Replacements in a nanobody against a DUF1579 domain-containing protein

The target is a DUF1579 domain-containing protein from an Elusimicrobiota bacterium, and the binder is a nanobody, a single antibody domain of 122 residues. Both chains are numbered sequentially from the first residue shown, so the nanobody numbers do not follow an antibody scheme.

Target sequence: MIPISHTFLLRPGLWRAQGRVFDSEHQPRIAHGEIFVEHEALQWALRGSFEIGDLSPRLEATCAVAPFRGGTAARWSLSHPAWGALEGTFDFAGRRIFSGFRSADGSRSGVQTLTQKDGRAYLAEGELRRGRVVAWSWALALRWGGLRSVR

Starting nanobody sequence: QVQLAESGGGLVQAGGSLRLSCAASGRTFTIIAMGWFRQAPGKERDFVAGIFFPGGSTYYADSVKGRFTITRDNYKNTLYLQMDSLKPEDTAVYYCKGFILDDEELTFDDVWGQGTLVTVSS

In silico complex, binder last:
């Protein structure tokens, strides 16, 4: 049973993100961006737009999420401009949302944990690996930004 | 506010060993990453070793791989650097750095210690 207190993914709307992304040499880059959660008729969508560091252009991607079917897990898929095609799950447990994910050929894999701080805030932490090497790791504070922001 | 305090520096002969400690203290914080940097006289501050706390992954500069080992004690919020097979070129001021989340404000901060001198005599 999904804990009632969770808001990310389960409530449509905007989340603003900020924090750090680390490369394979542990070099930090400032990261900030937005994740817009939509509940469409047949699937949910997480539309992300992020700036990472001074040298990277804005990265945009959409994660397609299969709606829950009576469990605590939901499958997702994503075609990311920097990380390629990935698939995984969101698994709800306590105050956390866990994600394990991988590329179709298995050459890339990762994990992410979102820890709820309150109804309007999460800490997202994760790693992406190429084989045994951690290619990227991150820590992002997510804050609720409302049902729709004016652009 | 979080503070970092290094200890364990000193004078050691080449081939010897030394263990540095870095204790993090403060109110309501989460450690995201911690690491060691060093600065030799007249040189830039260089990365030595680090840990990304969520996954536990460790990272080492090529110049210290196989000789230095970074570890942590989550209960004491303390980072250690075991330095074995020390060389004169390891002589530097060693700084602890933390990337810390303030749990109440949900804001990130980079925090540095004041440094501890390591001198390796030939």
């Amino acid at each position: 049973m999904i804990p009632i207190s969770h808001t990310f993914l389960l409530r449509p709307g905007l989340w603003r993100a900020q924090g750090r992304v680390f490369d394979s040499e542990h070099q930090p880059r400032i990261a900030h961006g937005e994740i817009f959660v939509e509940h469409e008729a047949l699937q949910w969508a997480l539309r992300g737009s992020f700036e990472i560091g001074d040298l990277s252009p804005r990265l945009e991607a959409t994660c397609a999420v299969a709606p829950f079917r009576g469990g605590t897990a939901a499958r997702w898929s994503l075609s990311h401009p920097a990380w390629g095609a990935l698939e995984g799950t969101f698994d709800f447990a306590g105050r956390r949302i866990f994600s394990g994910f991988r590329s179709a050929d298995g050459s890339r894999s990762g994990v992410q944990t979102l820890t709820q701080k309150d109804g309007r805030a999460y800490l997202a932490e994760g790693e992406l690996r190429r084989g045994r090497v951690v290619a990227w790791s991150w820590a992002l504070a997510l804050r609720w930004g409302g049902l729709r922001s004016v652009r | 506010q979080v503070q970092l305090a290094e200890s364990g520096g000193g004078l050691v002969q080449a081939g010897g060993s030394l263990r540095l400690s870095c204790a993090a203290s403060g109110r309501t914080f989460t450690i995201i990453a911690m690491g060691w940097f060093r600065q030799a006289p007249g040189k830039e501050r260089d990365f030595v070793a680090g840990i990304f706390f969520p996954g536990g992954s460790t990272y080492y500069a090529d110049s210290v791989k196989g000789r230095f080992t970074i570890t942590r004690d989550n209960y004491k919020n303390t980072l250690y650097l075991q330095m074995d097979s020390l060389k004169p070129e390891d002589t530097a001021v060693y700084y602890c750095k933390g990337f810390i989340l303030d749990d109440e404000e949900l804001t990130f901060d980079d925090v540095w210690g004041q440094g501890t001198l390591v001198t390796v005599s030939s």

The site poses a mixed chemical problem. Most of it is strand surface, where hydrophobic target residues such as Phe22, Leu123, Ala139 and Ala141 sit among charged ones: Arg20, Lys117, Glu125, Glu127, Arg129 and Arg143. A binder has to cover the greasy patches without leaving the charges unanswered. The starting nanobody approaches this with Phe52, Pro54, Ser57 and Tyr59 in CDR2, and with a long CDR3 in which Phe99, Leu101, Leu106 and Phe108 supply hydrophobic contact while Asp103 and Asp110 form salt bridges with the target's Lys117 and Arg20. Ile32 in CDR1 adds contact with Ala139.

Structures and outcomes alike are computed: each replacement is judged by how a structure prediction model rates the resulting interface, and nothing here is measured. Each trial changes the current lead, which at first is the starting design.

Trial 1. Phe52→Tyr, in CDR2, ranks worse than the current lead, so Phe52 stays. In the lead, Phe52 lies against the target's Phe22, Glu127, Ser137 and Trp138. The model does not settle on a position for Tyr52, so its new contacts cannot be read. Tyrosine keeps the ring but adds a polar hydroxyl, which may be unwelcome in this largely hydrophobic spot.

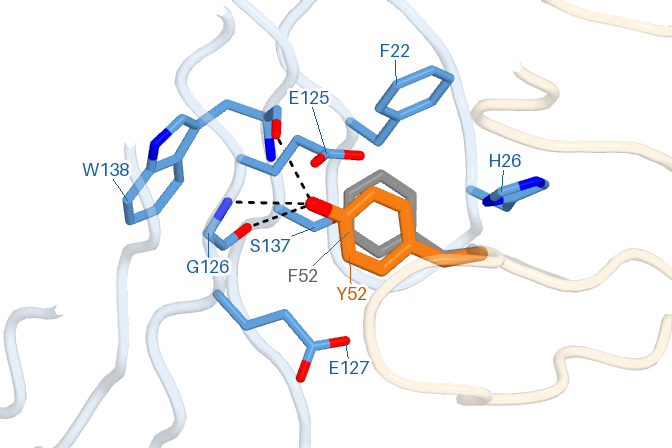
Phe52→Tyr, with target residues Phe22, His26, Glu125, Gly126, Glu127, Ser137 and Trp138; the old side chain is gray, the new one orange and the target blue. Dashes in these pictures mark polar contacts in a single prediction; a bond that most other predictions lack is treated as absent in the text.

Trial 2. Thr107→Ser, in CDR3, leaves computed binding essentially unchanged, and the lead keeps Thr107. The threonine makes only marginal contact with the target's Arg143, and the serine is not placed with confidence. The two side chains differ by one methyl group, which probably matters little where there is so little contact to lose.

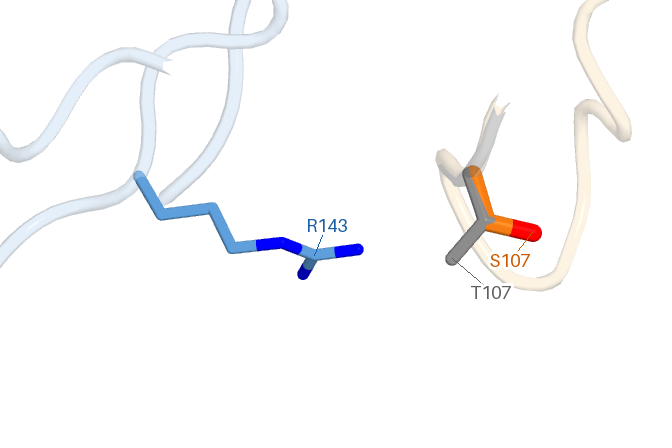
Thr107→Ser, with target residue Arg143.

Trial 3. Asp110→Glu, near the end of CDR3, is predicted to weaken binding, and Asp110 is retained. Asp110 forms a salt bridge with the target's Arg20. Glutamate carries the same negative charge on a longer side chain, yet the model finds no dependable position for it. Charge alone therefore does not seem to be enough here; the extra length may fit poorly.

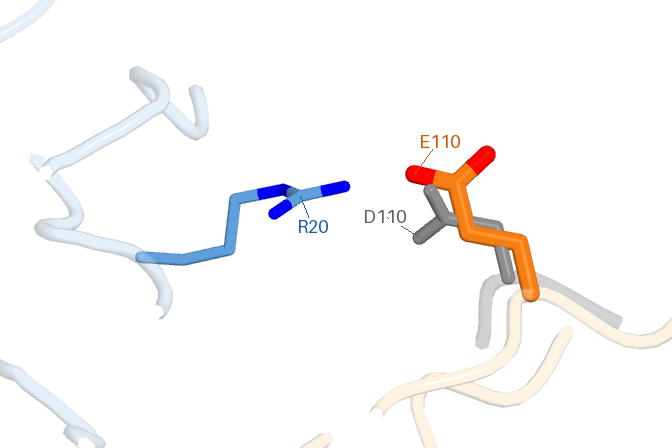
Asp110→Glu, with target residue Arg20.

Trial 4. Tyr59→Val, in CDR2, scores below the current lead, which keeps its tyrosine. Tyr59 rests against the target's Ser24 and His26. Val59 has no confidently predicted position, so its contacts remain unknown. Valine is much smaller and has no aromatic ring, and probably covers less of this edge of the site.

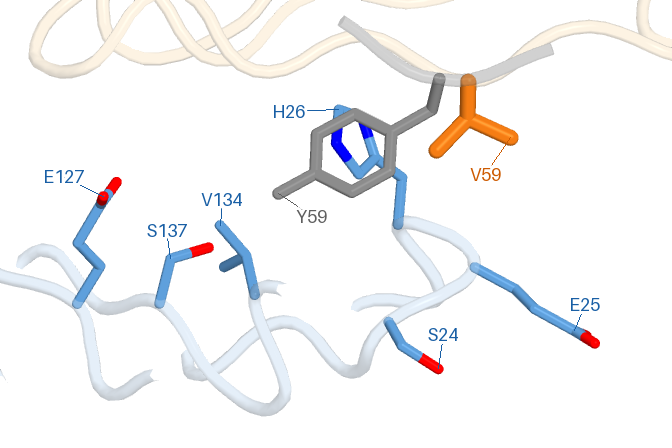
Tyr59→Val, with target residues Ser24, Glu25, His26, Glu127, Val134 and Ser137.

Trial 5. Leu106→Met, in CDR3, is predicted to strengthen binding by a large margin and becomes the current lead. Leu106 packs against the target's Lys117, Ala121, Ala141 and Arg143, and its backbone hydrogen-bonds to Arg143. Met106 keeps the contacts with Lys117, Ala121 and Ala141 and adds Tyr122, but both interactions with Arg143 disappear. Elsewhere, Thr30 gains a hydrogen bond to Lys117 and contact with Leu123, Asp103 now also packs against Lys117, and Phe47 loses His26. Methionine's longer, more flexible side chain may suit this hydrophobic surface better.

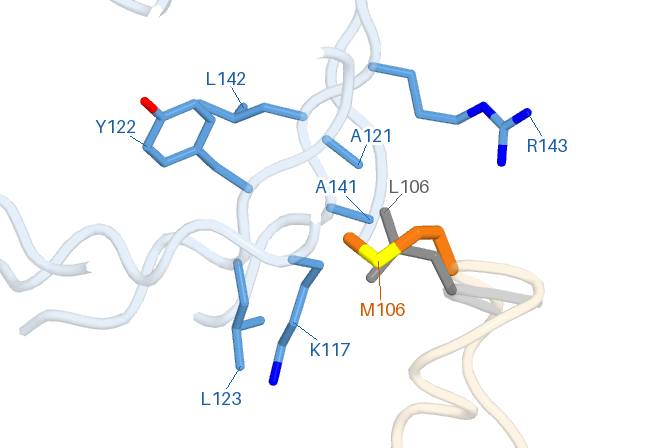
Leu106→Met, with target residues Lys117, Ala121, Tyr122, Leu123, Ala141, Leu142 and Arg143.

Trial 6. Phe108→Met, also in CDR3, is predicted to destabilize the complex strongly, so the lead keeps Phe108 alongside its new Met106. Phe108 spans the target's Gly19, Leu123, Ala139, Leu140 and Ala141. Met108 keeps the last three but loses Gly19 and Leu123, while Asp103 no longer packs against Lys117. The flexible methionine probably fills this hydrophobic position less completely than the phenylalanine.

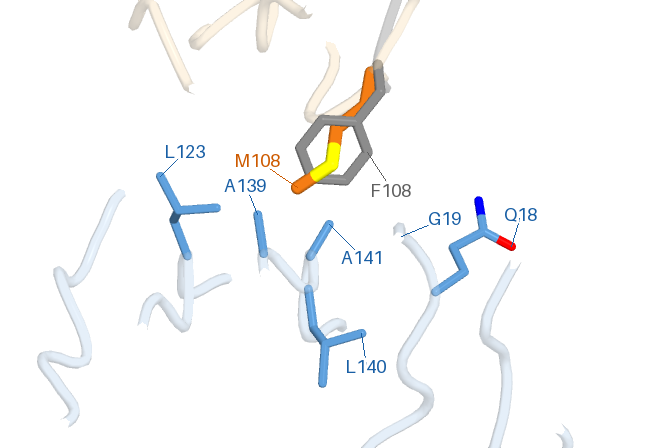
Phe108→Met, with target residues Gln18, Gly19, Leu123, Ala139, Leu140 and Ala141.

Trial 7. Tyr59→Glu returns to the CDR2 position of trial 4, and computed binding goes down; Tyr59 remains. In the lead, Tyr59 packs against the target's His26. Glu59 keeps that contact and even adds a hydrogen bond to His26, while Phe52 loses Trp138. The added hydrogen bond does not rescue the design. Like valine, glutamate lacks an aromatic ring, and that shared loss may be what counts.

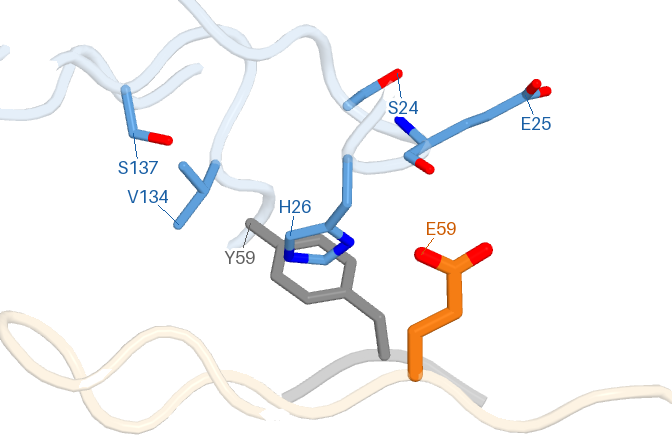
Tyr59→Glu, with target residues Ser24, Glu25, His26, Val134 and Ser137.

Trial 8. Phe52→Leu, a second replacement at this CDR2 position, ranks worse than the current lead, and the phenylalanine is kept. Phe52 touches the target's Phe22, Ser137 and Trp138. Leu52 holds on to Phe22 and picks up His26, but gives up Ser137 and Trp138; meanwhile Met106 gains contact with Arg143. Leucine is hydrophobic but smaller and not aromatic, so it may cover this patch less well.

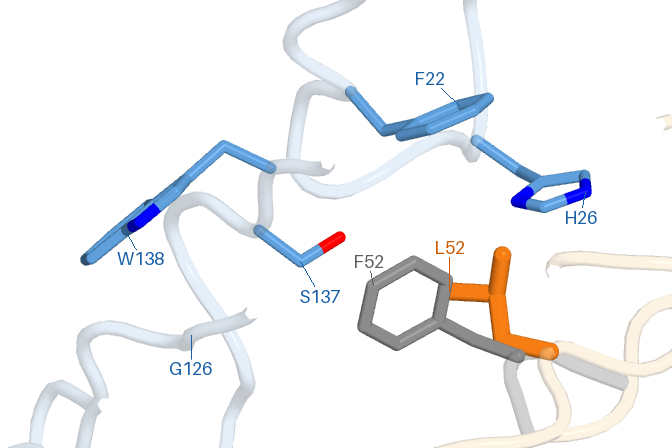
Phe52→Leu, with target residues Phe22, His26, Gly126, Ser137 and Trp138.

Trial 9. Phe99→Gln, early in CDR3, ranks level with the current lead and is not carried forward. Phe99 packs against the target's Arg20 and Phe22; Gln99 keeps Phe22 and exchanges Arg20 for Pro28. Ala33 gains Phe22, Phe47 gains His26 and Phe108 gains Arg20, whereas Thr30 loses both Lys117 and Leu123, and Ile32 loses Leu123. These gains and losses may offset one another, though the contacts cannot prove it.

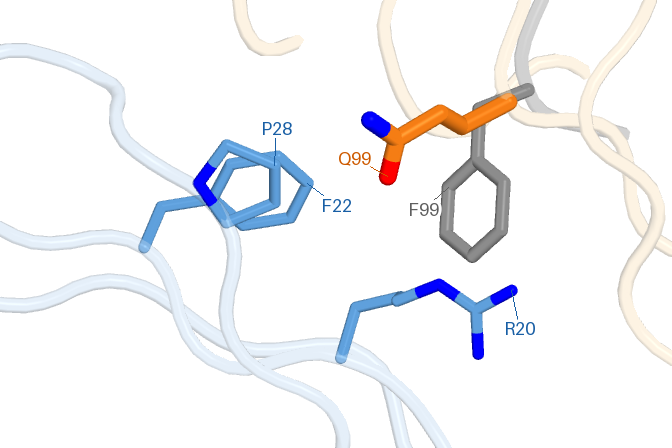
Phe99→Gln, with target residues Arg20, Phe22 and Pro28.

Trial 10. Phe99→Leu, at the same position, scores above the current lead and replaces it. Leu99 touches the same two target residues as the phenylalanine, Arg20 and Phe22. Around it, Ala33 gains Phe22, Phe47 gains His26 and Met106 gains Leu123, while Thr30 loses its contacts with Lys117 and Leu123, and Asp103 no longer packs against Lys117. A smaller hydrophobic side chain may simply sit more comfortably here.

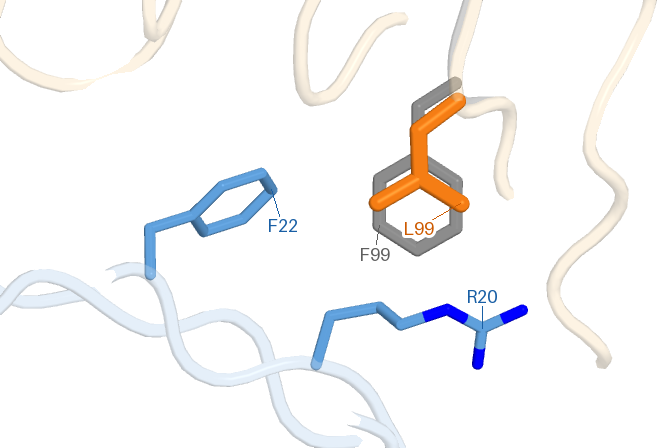
Phe99→Leu, with target residues Arg20 and Phe22.

Trial 11. Pro54→Phe, at the CDR2 loop, gives a large predicted gain in binding and becomes the current lead, joining Met106 and Leu99. Pro54 reaches only the target's Glu125. Phe54 keeps that contact and adds Val111 and Gly126. Thr30 regains its hydrogen bond to Lys117 and its contact with Leu123. Phe52 gains His26 but loses Glu127, and the contacts of Ala33 with Phe22 and Phe47 with His26 are lost. The larger, aromatic side chain probably helps by covering more of the target surface.

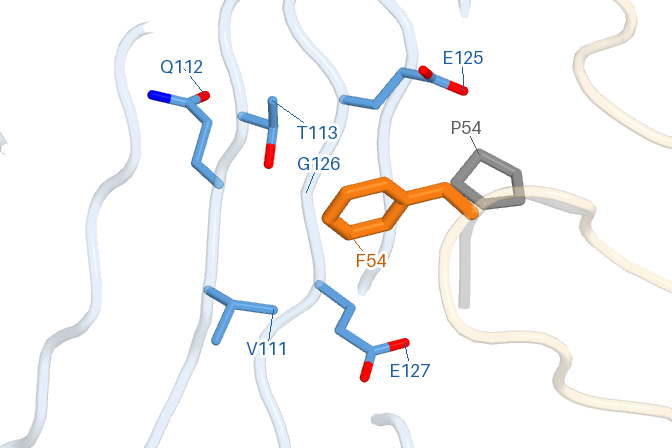
Pro54→Phe, with target residues Val111, Gln112, Thr113, Glu125, Gly126 and Glu127.

Trial 12. Phe108→Ile, in CDR3, makes no clear difference to computed binding, and the lead retains Phe108. Ile108 keeps the target's Gly19, Ala139, Leu140 and Ala141 but loses Leu123, which Ile32 also gives up. Its backbone gains hydrogen bonds to Gln18 and Arg20. Isoleucine is compact and hydrophobic, and that may be enough to hold most of this surface even without a ring.

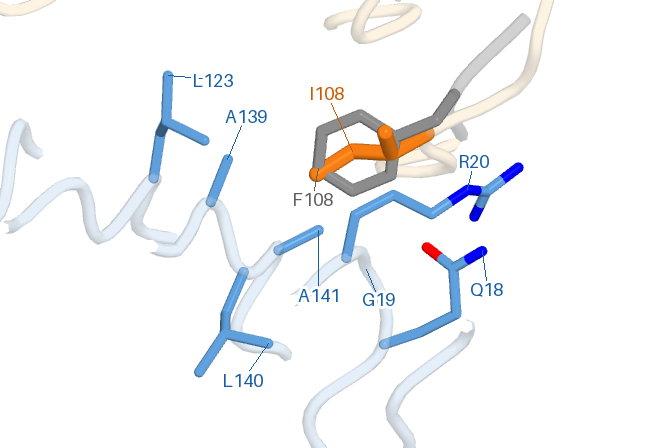
Phe108→Ile, with target residues Gln18, Gly19, Arg20, Leu123, Ala139, Leu140 and Ala141.

Trial 13. Thr28→Asn, in CDR1, is predicted to leave the complex about as stable as before, so Thr28 stays. Neither side chain has a steady contact with the target. Exchanging one polar residue for another away from the interface would be expected to matter little.

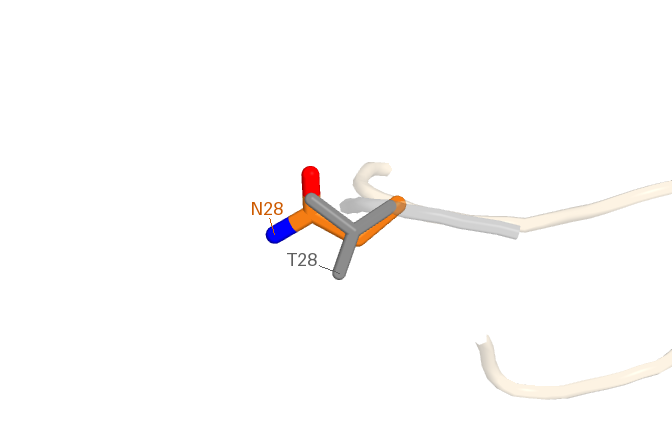
Thr28→Asn, with no target residue close enough to be drawn.

Trial 14. Leu101→Glu, in the middle of CDR3, ranks far worse than the current lead, which keeps the leucine. Leu101 packs against the target's Leu123. Glu101 is not placed with confidence, so any replacement contact is unknown. A negative charge is probably a poor substitute for a greasy side chain facing a leucine.

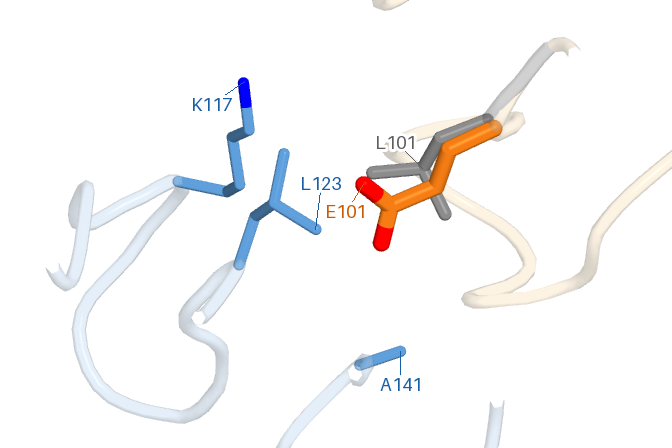
Leu101→Glu, laid onto the earlier design's pose, with target residues Lys117, Leu123 and Ala141.

Trial 15. Ile31→Leu, in CDR1, comes out on a par with the current lead, and Ile31 is kept. Neither residue touches the target steadily. The two side chains are equal in size and similarly hydrophobic, consistent with the flat result.

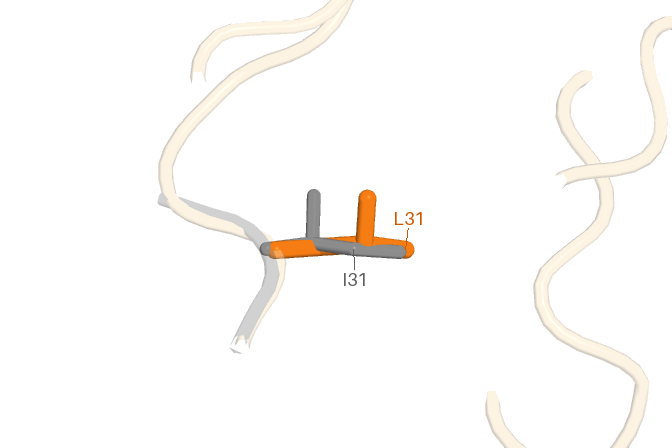
Ile31→Leu, with no target residue close enough to be drawn.

Trial 16. Phe54→Ser, at the CDR2 position changed in trial 11, is predicted to weaken binding, and Phe54 remains in the lead. The phenylalanine packs against the target's Val111, Glu125 and Gly126. Ser54 leaves only a marginal contact with Glu125. The small, polar serine probably cannot replace the surface that the ring covers.

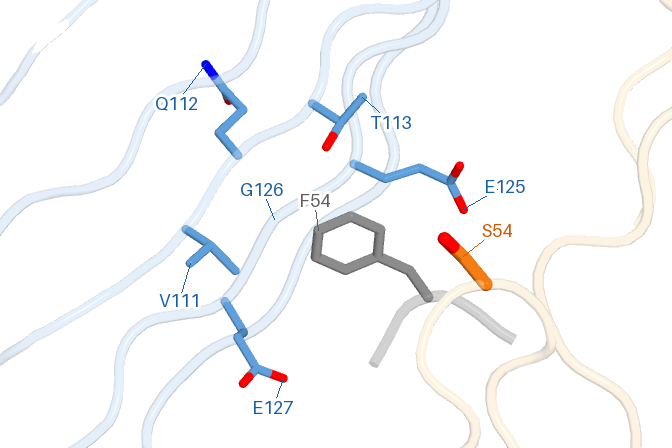
Phe54→Ser, with target residues Val111, Gln112, Thr113, Glu125, Gly126 and Glu127.

Trial 17. Asp103→Tyr, in CDR3, lowers computed binding, so the lead is unchanged. Asp103 packs against the target's Lys117 and forms a salt bridge with it. Tyr103 still packs there, and its side chain hydrogen-bonds to the backbone of Gln116, but the salt bridge is gone. Phe52 gains Ser137 and Trp138 while losing His26; Phe54 gains Thr113; Thr30 loses Lys117 and Leu123. Losing the negative charge opposite a lysine is a likely cost that the new contacts do not repay.

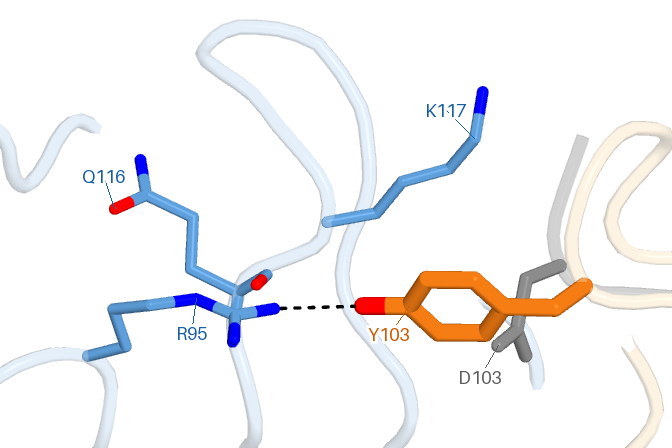
Asp103→Tyr, with target residues Arg95, Gln116 and Lys117.

The overall best is the design from trial 11, which carries Leu106→Met, Phe99→Leu and Pro54→Phe. It ranks far better than the starting design, and its predicted interface is confident.

Final nanobody sequence: QVQLAESGGGLVQAGGSLRLSCAASGRTFTIIAMGWFRQAPGKERDFVAGIFFFGGSTYYADSVKGRFTITRDNYKNTLYLQMDSLKPEDTAVYYCKGLILDDEEMTFDDVWGQGTLVTVSS

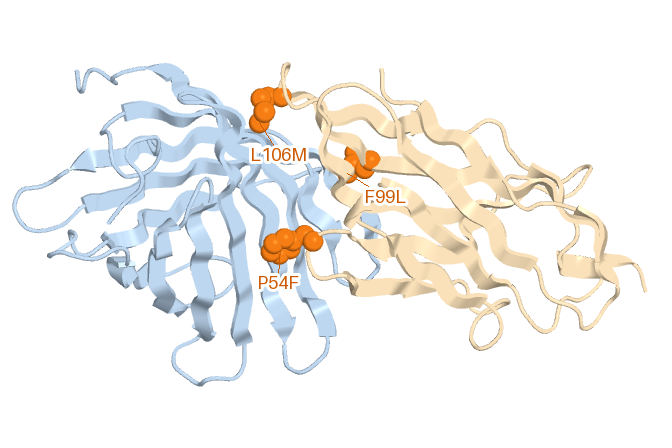
The whole final complex, with the target pale blue, the binder pale orange and the side chains that differ from the start shown as orange spheres.

What this target wants, as far as the predictions show, is a hydrophobic binder surface with a few well-placed charges. In CDR3, they favor methionine over leucine at position 106, against the target's Lys117, Ala121, Tyr122 and Ala141, and leucine at 101, facing Leu123, where glutamate fares very badly. Position 108 needs a hydrophobic side chain that fills its space: phenylalanine and isoleucine rank alike, but methionine falls far behind. Position 99 is more tolerant, with leucine preferred and glutamine no worse than phenylalanine.

In CDR2, the predictions favor phenylalanine at 52, over both tyrosine and leucine, and at 54, where proline and serine cover less of the target around Val111 and Gly126. Tyrosine suits position 59 beside His26 better than valine or glutamate, even though glutamate gains a hydrogen bond. Aspartate is favored at 103, opposite Lys117, and at 110, opposite Arg20; at the latter, even glutamate ranks worse. Thr30, Ile32 and Glu105 also contact the target in the final model, but no trial tests them. Changes at 28, 31 and 107, where contact is slight or absent, bring no predicted benefit. The main things to avoid are a charge facing Leu123, a small polar residue at 54, and the loss of the acidic partner to Lys117.